Interviewer: The target is a RidA family protein from Pseudoalteromonas prydzensis.

Target sequence: MSGITSEETTFEKQIDDIYSTIKKILADYNVGTDAIVKEVIFTTDIEKLKAFIPTRKAHFSDKYPSSSWVEVKRLWSKSHLLEVEVVVVLP

Starting binder: SRYLSISVQPYEDPDDPDPNADYVVTLYEYDDDGDAVLTETDLLFDKNGNLIRRRERRFDADGRLIQ

This is the structural model for those sequences.
Amino acid sequence: MSGITSEETTFEKQIDDIYSTIKKILADYNVGTDAIVKEVIFTTDIEKLKAFIPTRKAHFSDKYPSSSWVEVKRLWSKSHLLEVEVVVVLP
Amino acid sequence: SRYLSISVQPYEDPDDPDPNADYVVTLYEYDDDGDAVLTETDLLFDKNGNLIRRRERRFDADGRLIQ
């Protein structure tokens, strides 16, 4: 079924792009996502973020950081639907 | 540095505009106590995910920019 809207596809793609980028950076520091201790997600649509929880969870192993999700009226660019900030503890 | 924070956000910097930059990944590296940011590294990407620019800023213990 092609009922998925372009906004939903964009949201899922932004989630995958963000976490893939974070994972590449973590690998450069020789750690994985289990080194993330805190996360904040800013989004323009918290209900869509909730709907794509499985997409986000696929990037993590069996350990998840403490995460706060905040809905904002807009981010700087209208085309960007979420921002992610993480805190990492390195060995 | 024992602590690292990573921010992924849209790129817009009125003091350093770049029309080809779509989003920025900012790396914050802290002192050993996690109290002060010592280094801020921006990785600027275009809309296709290509790294197009890197810039780095260093700070003293009082938070003043030193380069």

Designer: Every structure and binding outcome here comes from computation, not measurement.

Interviewer: The first mutant of the binder is S5→T/S7→A/V8→I. What do those residues touch?

Designer: All lie in the binder's first strand. S5 rests on target V87, S7 grazes V84 and E85, and V8 meets helix residues I18 and I22 while pairing backbones with V84. Predicted binding is essentially unchanged, so the starting binder remains the working design. T5 and A7 lie against E85, and the longer I8 also reaches T21, without a net gain.

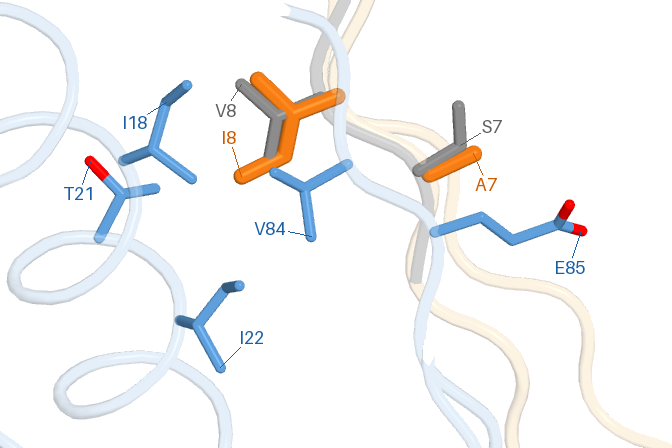
V8→I and S7→A near target I18, T21, I22, V84 and E85, with old side chains gray, new ones orange and target residues blue. Only one of the repeated predictions is pictured each time, with dashes for its possible hydrogen bonds; the text follows the consensus of the predictions, so the two can differ.

Interviewer: What about Y3→K/V8→A/L27→A?

Designer: Y3 lies on target V89, V8 on I18 and I22, and second-strand L27 on I25. This is a far poorer predicted binder. The binder shifts, A8 hydrogen-bonds to target S2, and I6 loses its backbone pairing with V86. Trimming hydrophobic side chains probably leaves too little to hold the strand against the helix.

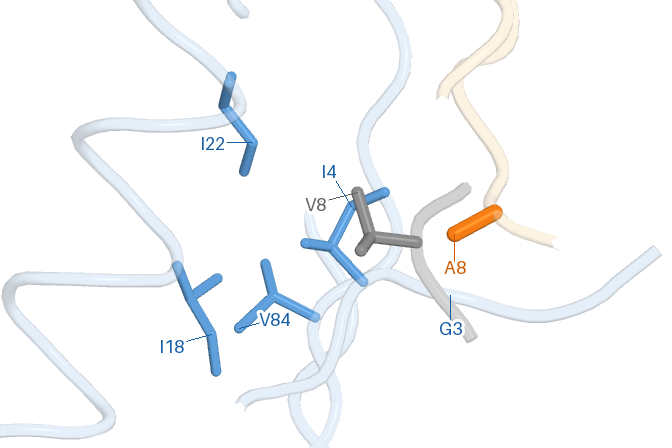
V8→A with target G3, I4, I18, I22 and V84.

Interviewer: And S7→A/V8→I/E12→H?

Designer: S7 and V8 sit as before, and loop residue E12 leans on target W76 and hydrogen-bonds to it. The modelled interface improves, and this becomes the working design. A7 meets E85, I8 adds T21, and H12 keeps both kinds of contact with W76. Histidine's ring may suit the tryptophan, but the first mutant also differs at position 5, so the credit is uncertain.

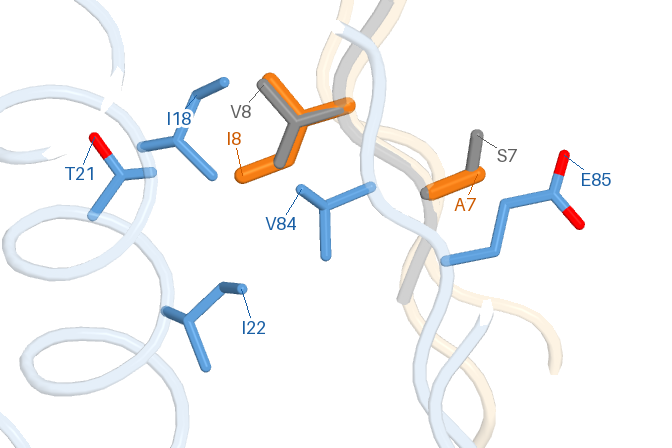
V8→I and S7→A beside target I18, T21, I22, V84 and E85.

Interviewer: How does Y3→L/H12→Y/Y23→L compare with that?

Designer: Y3 contacts target V89, H12 bonds to W76, and second-strand Y23 brushes H80. Predicted binding is poorer. L3 makes only glancing contact, L23 meets target D17, and Y12 touches W76 without the hydrogen bond. That lost bond is a plausible cause.

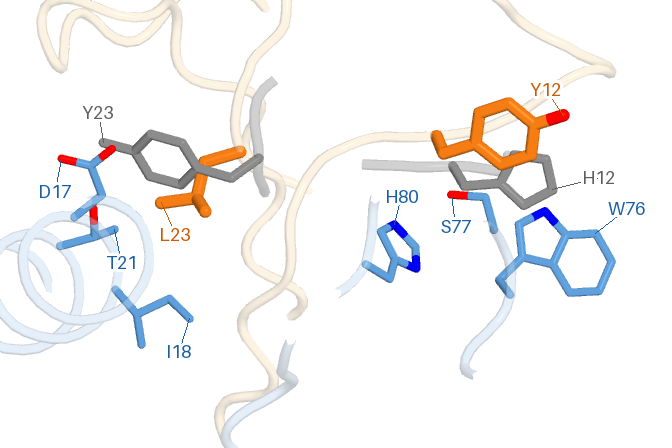
H12→Y and Y23→L, binders superimposed, with target D17, I18, T21, W76, S77 and H80.

Interviewer: What happens with S5→V/I6→L/Y11→R?

Designer: S5 touches target V87, and loop residue Y11 skims W76. I6 sits against I25 and V86, pairing backbones with the latter. The modelled interface deteriorates sharply, and no reliable binding position emerges. Leucine may fit between target helix and strand less well than β-branched isoleucine, but any of the swaps could be responsible.

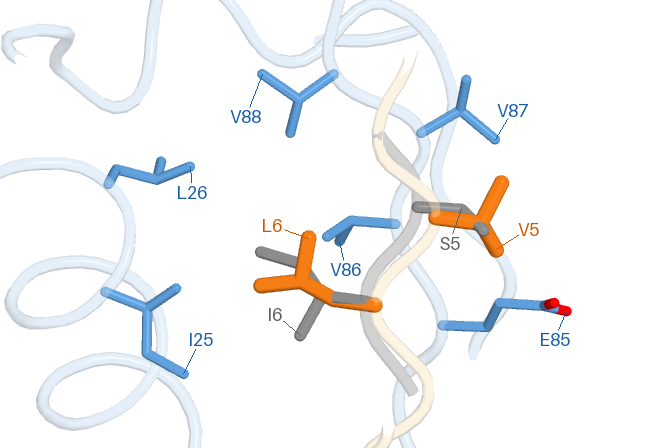
I6→L and S5→V with target I25, L26 and E85 to V88.

Interviewer: Take R2→L/Y11→I/H12→L.

Designer: R2 pairs its backbone with target L90, while Y11 and H12 flank W76, lightly and closely respectively. The result is a much poorer predicted binder, with no trustworthy placement. Leucine's side chain cannot reproduce the H12 hydrogen bond, though there are no dependable contacts to test that explanation.

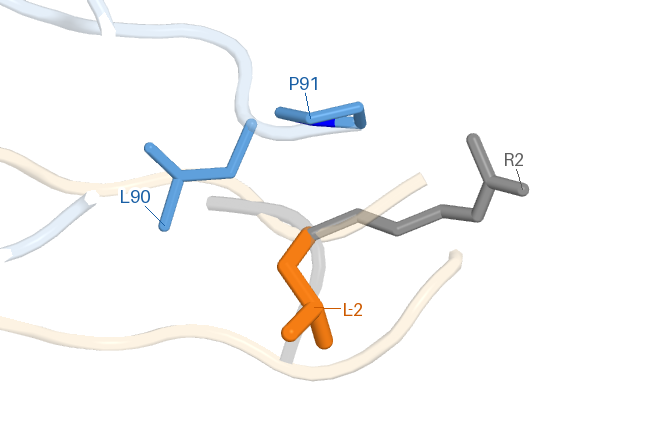
R2→L near target L90 and P91.

Interviewer: Suppose the swaps are P10→Q/Y11→S/H12→W?

Designer: P10 ends the first strand against target W76 and H80, followed by Y11 and H12 beside W76. Predicted binding falls steeply. Q10 gains hydrogen bonds to H80 and E83, and S11 touches W76, but W12 has no lasting hold on the target. Losing histidine's contact and proline's rigidity may outweigh the new bonds.

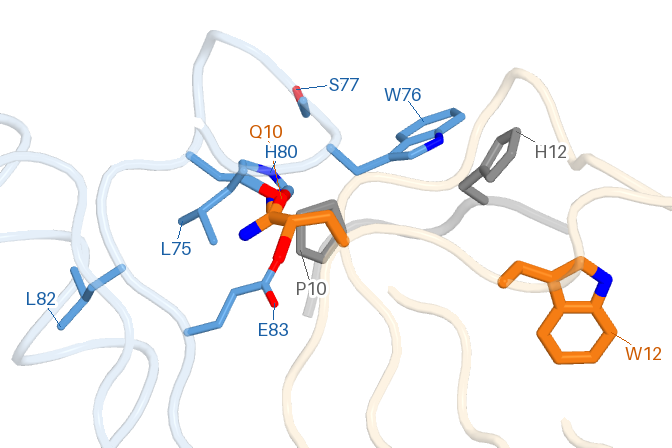
P10→Q and H12→W among target L75, W76, S77, H80, L82 and E83.

Interviewer: What comes of A7→S/I8→V/D22→F?

Designer: A7 lies against target E85, I8 against I18, T21 and I22, and second-strand D22 hydrogen-bonds to H80. The modelled interface deteriorates. S7 only grazes the target strand and V8 falls short of T21, while F22 covers S79 and H80, bonding to H80 through its backbone. Looser packing along the first strand or the loss of aspartate could explain it.

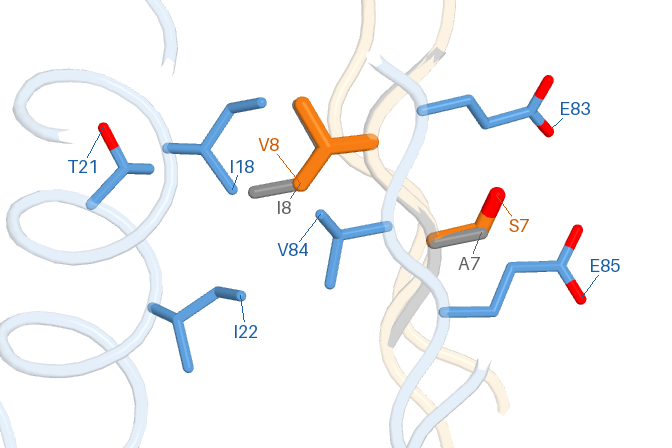
I8→V and A7→S with target I18, T21, I22 and E83 to E85.

Interviewer: How about Y3→L/Y23→L/R58→T?

Designer: Y3 rests on target V89, Y23 is marginally in touch with H80, and fourth-strand R58 is away from the interface. Predicted binding holds steady, and the working design stays. L3 takes over V89 and L23 meets H80. Both leucines appear tolerable, which points to H12→Y as the liability when they appeared earlier.

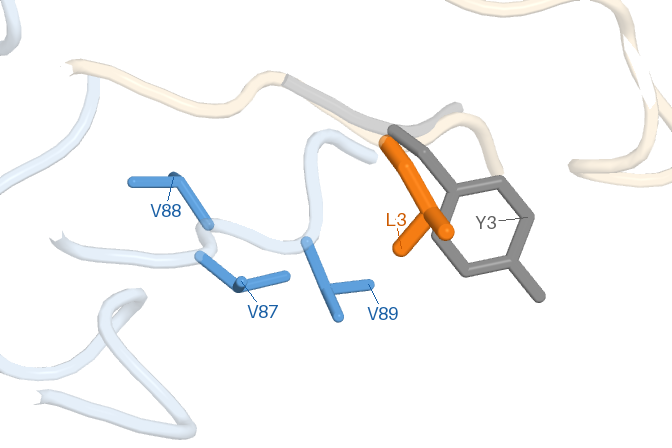
Y3→L beside target V87, V88 and V89.

Interviewer: And Q9→A/D22→S/E29→F?

Designer: Q9 lies along target E83, D22 bonds to H80, and second-strand E29 just reaches the target's Y29. This mutant is a far poorer predicted binder. A9 keeps E83 and F29 meets the tyrosine, but S22 loses the hydrogen bond, and binder L4 and S5 lose packing against V88 and V87. Aspartate may help secure the binder at the target's loop.

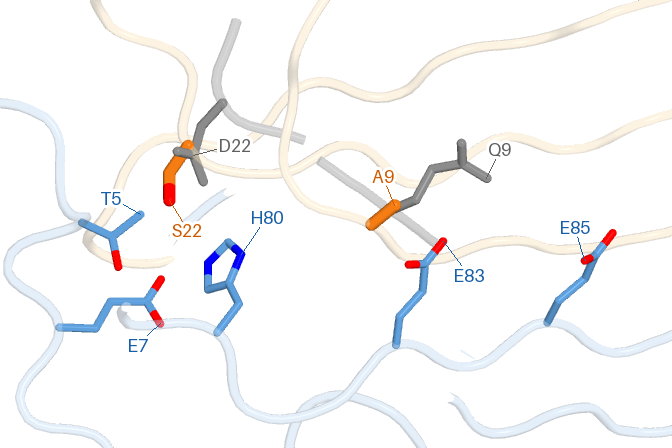
D22→S and Q9→A with target T5, E7, H80, E83 and E85.

Interviewer: What does I8→V/P17→D/T41→V do?

Designer: Only I8 has regular target contacts, with I18, T21, I22 and V84. P17 is in a loop and T41 in the third strand. The modelled interface is about as good as before, and the swaps are not kept. V8 gives up T21, while binder I6 picks up I22, perhaps compensating. Either valine or isoleucine seems workable at position 8.

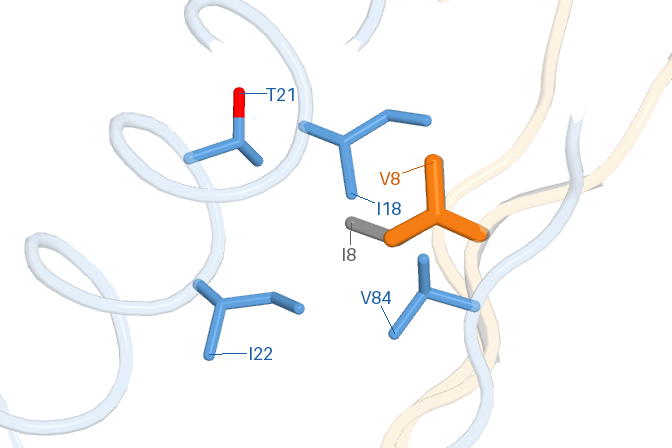
I8→V with target I18, T21, I22 and V84.

Interviewer: Consider L4→Q/I8→V/E29→K.

Designer: L4 nestles against target Y29 and V88, pairing backbones with V88. I8 faces the helix, and E29 brushes target Y29. Predicted binding is far poorer, and the model finds no convincing arrangement. Since V8 was just tolerated, suspicion falls on polar glutamine in a hydrophobic site, the charge reversal at 29, or both.

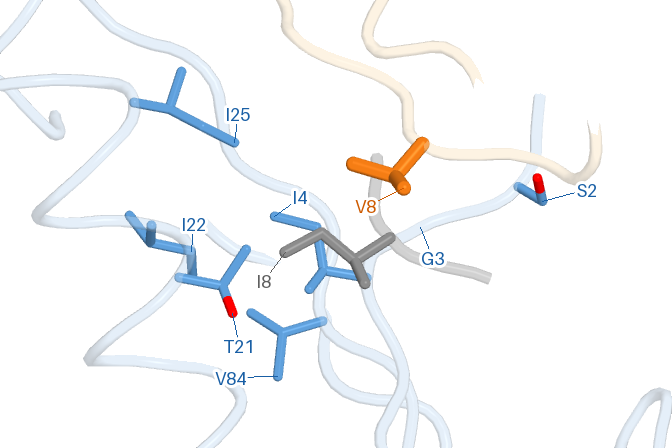
I8→V with target S2, G3, I4, T21, I22, I25 and V84.

Interviewer: Where does S5→T/A7→S/H12→D lead?

Designer: The old residues touch target V87, E85 and W76, respectively. The mutant is a poorer predicted binder. T5 meets E85 instead of V87, S7 makes only faint contact, and D12 scarcely reaches W76. Aspartate is probably too short to do what glutamate and histidine do there, though S7 may contribute.

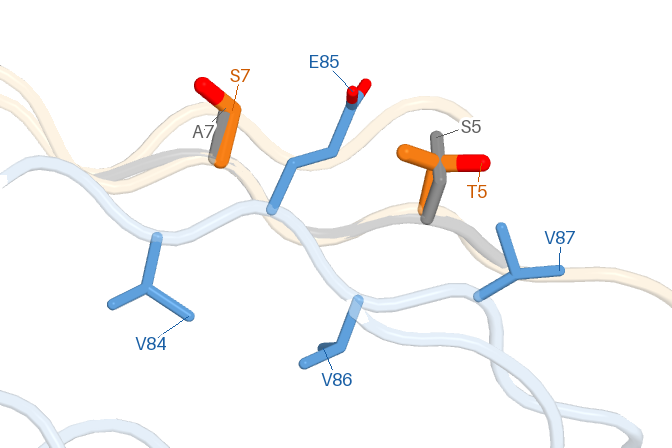
S5→T and A7→S along target V84 to V87.

Interviewer: What about P10→R/D22→N/E29→S?

Designer: P10 sits against target W76 and H80, D22 bonds to H80, and E29 skims target Y29. The modelled interface deteriorates severely, leaving the binder's position uncertain. Replacing both P10 and D22 may undo the fit around H80, but the individual effects can't be separated.

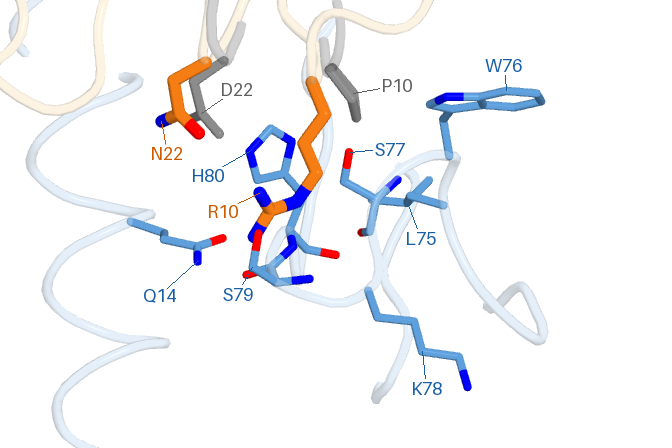
P10→R and D22→N, overlaid on the working design's pose, with target Q14 and L75 to H80.

Interviewer: And S5→T/Y28→R/R54→V?

Designer: S5 touches target V87. Y28 in the second strand and R54 in the fourth make no consistent target contact. This is a better predicted binder, and it becomes the working design. T5 keeps V87, binder I6 regains I22, and R28 and V54 stay off the target. Threonine and valine favor strands and might steady the binder's sheet, but earlier mutants with T5 brought no gain, and the contacts don't fully explain this one.

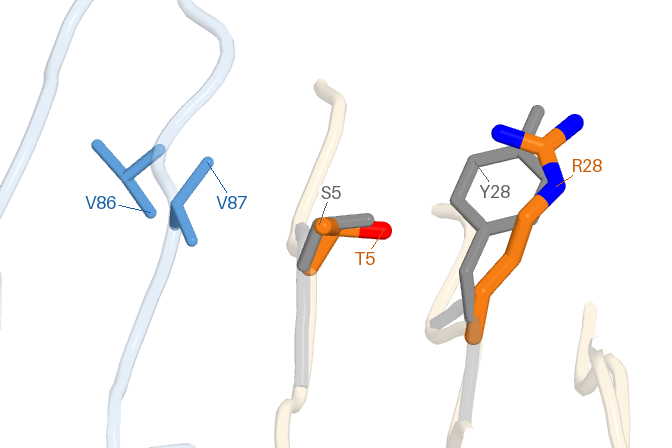
S5→T and Y28→R, with target V86 and V87.

Interviewer: From there, how does L4→F/A7→S/E29→Y fare?

Designer: L4 fits against target Y29 and V88, and A7 against E85. In this working design, E29 both leans on target Y29 and hydrogen-bonds to it. Predicted binding drops a long way. Yet F4 keeps its contacts and adds L90, S7 bonds to E85, and the binder's new tyrosine preserves the bond to target Y29. The contacts don't account for the drop, although two added rings might crowd this corner.

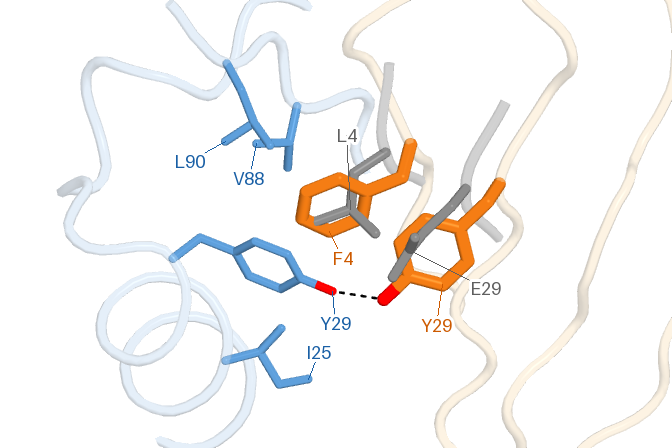
L4→F and E29→Y near target I25, Y29, V88 and L90.

Interviewer: What of Q9→R/D35→V/F59→Y?

Designer: Q9 contacts target E83, whereas D35 in a loop and F59 in the fourth strand lie outside the interface. The modelled interface is effectively unchanged, so the working design stands. R9 still lies against E83, but the opposite charges bring no evident benefit, perhaps because the site is exposed to water.

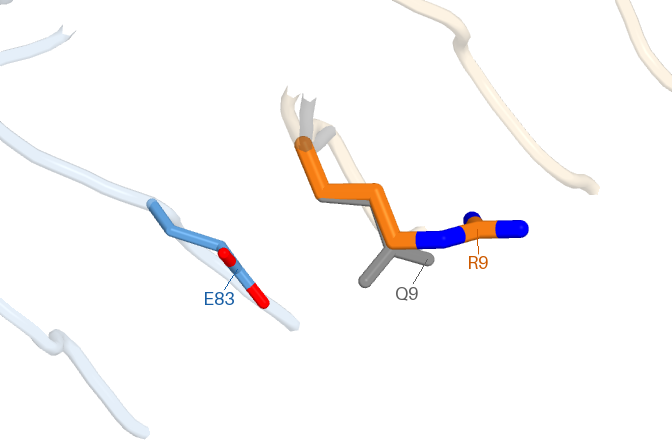
Q9→R beside target E83.

Interviewer: How does Y3→F/L4→D/I6→L turn out?

Designer: Y3 now only brushes target V88. L4 and I6 pair backbones with V88 and V86, their side chains reaching Y29, I22 and I25. The mutant is a much poorer predicted binder. It docks differently, with F3 against target I46 and pairing with W69, D4 bonding to S68, and L6 disengaged. Burying aspartate in the leucine's hydrophobic site would be costly, which likely helps displace the strand.

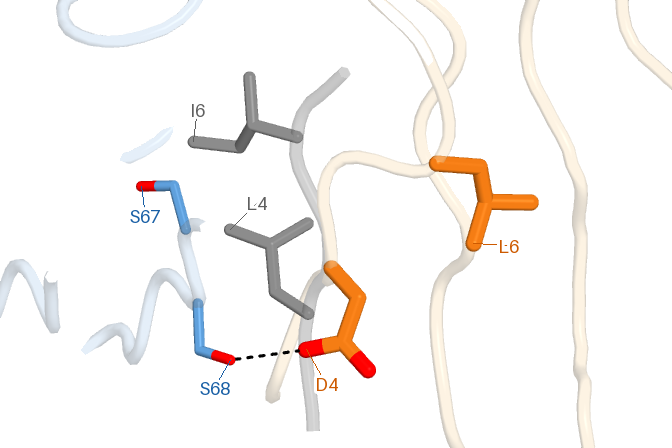
L4→D and I6→L, binders superimposed, with target S67 and S68.

Interviewer: And A7→V/Q9→R/H12→Y?

Designer: A7 touches target E85, Q9 touches E83, and H12 bonds to W76. The modelled interface deteriorates. V7 keeps E85, R9 only grazes H80 and E83, and Y12 again meets W76 without a hydrogen bond. R9 was tolerated before, so tyrosine is the likelier culprit, though V7 isn't cleared.

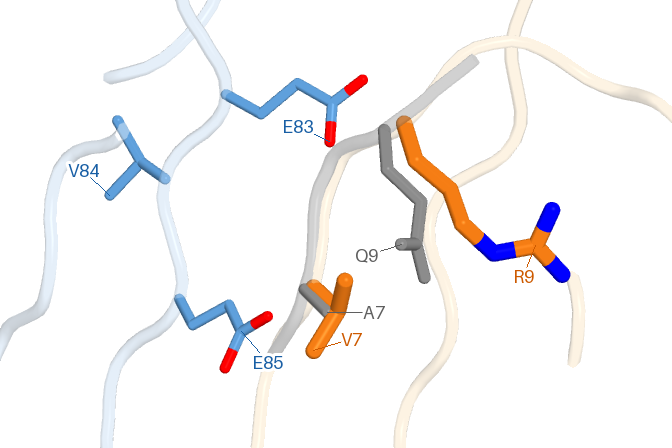
A7→V and Q9→R along target E83, V84 and E85.

Interviewer: Which design is best overall?

Designer: The working design, carrying S5→T/S7→A/V8→I/E12→H/Y28→R/R54→V. It is a far better predicted binder than the start, with a confidently modelled interface.

Its sequence: SRYLTIAIQPYHDPDDPDPNADYVVTLREYDDDGDAVLTETDLLFDKNGNLIRVRERRFDADGRLIQ

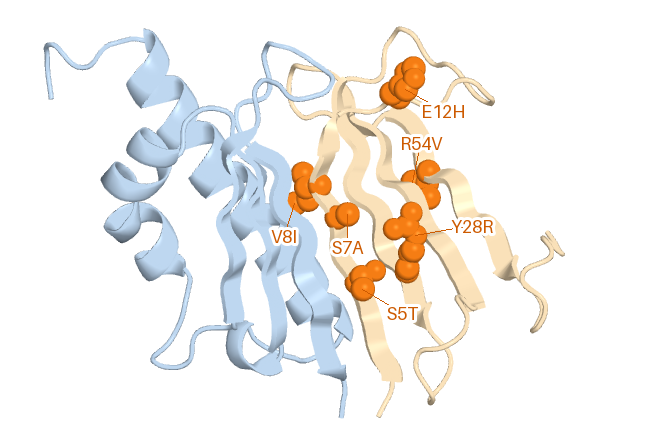
The final complex, with the target pale blue, the binder pale orange and side chains changed from the start as orange spheres.

Interviewer: What does this target want from a binder?

Designer: The predictions favor a strand that extends the target's sheet, with binder positions 2, 4, 6 and 8 pairing backbones with target L90, V88, V86 and V84. The side chains facing the target helix should be hydrophobic and medium-sized: leucine at 4, isoleucine at 6, and isoleucine or valine at 8, supported by binder V25 and L27 against target T21 and I25. On the strand's other face, the best model has threonine at 5 and alanine at 7, while positions 3 and 9 allow some variety.

At the target's loop, the predictions favor proline at 10, histidine at 12 bonding to W76, and aspartate at 22 bonding to H80. At the opposite end, binder E29 bonds to target Y29.

Because swaps came in groups, the cautions are inferences. Avoid polar or bulky residues at 4, leucine at 6, alanine at 8, replacements for P10, D22 or E29, and side chains at 12 that give up the hydrogen bond. Extra contacts alone are no guarantee of better predicted binding.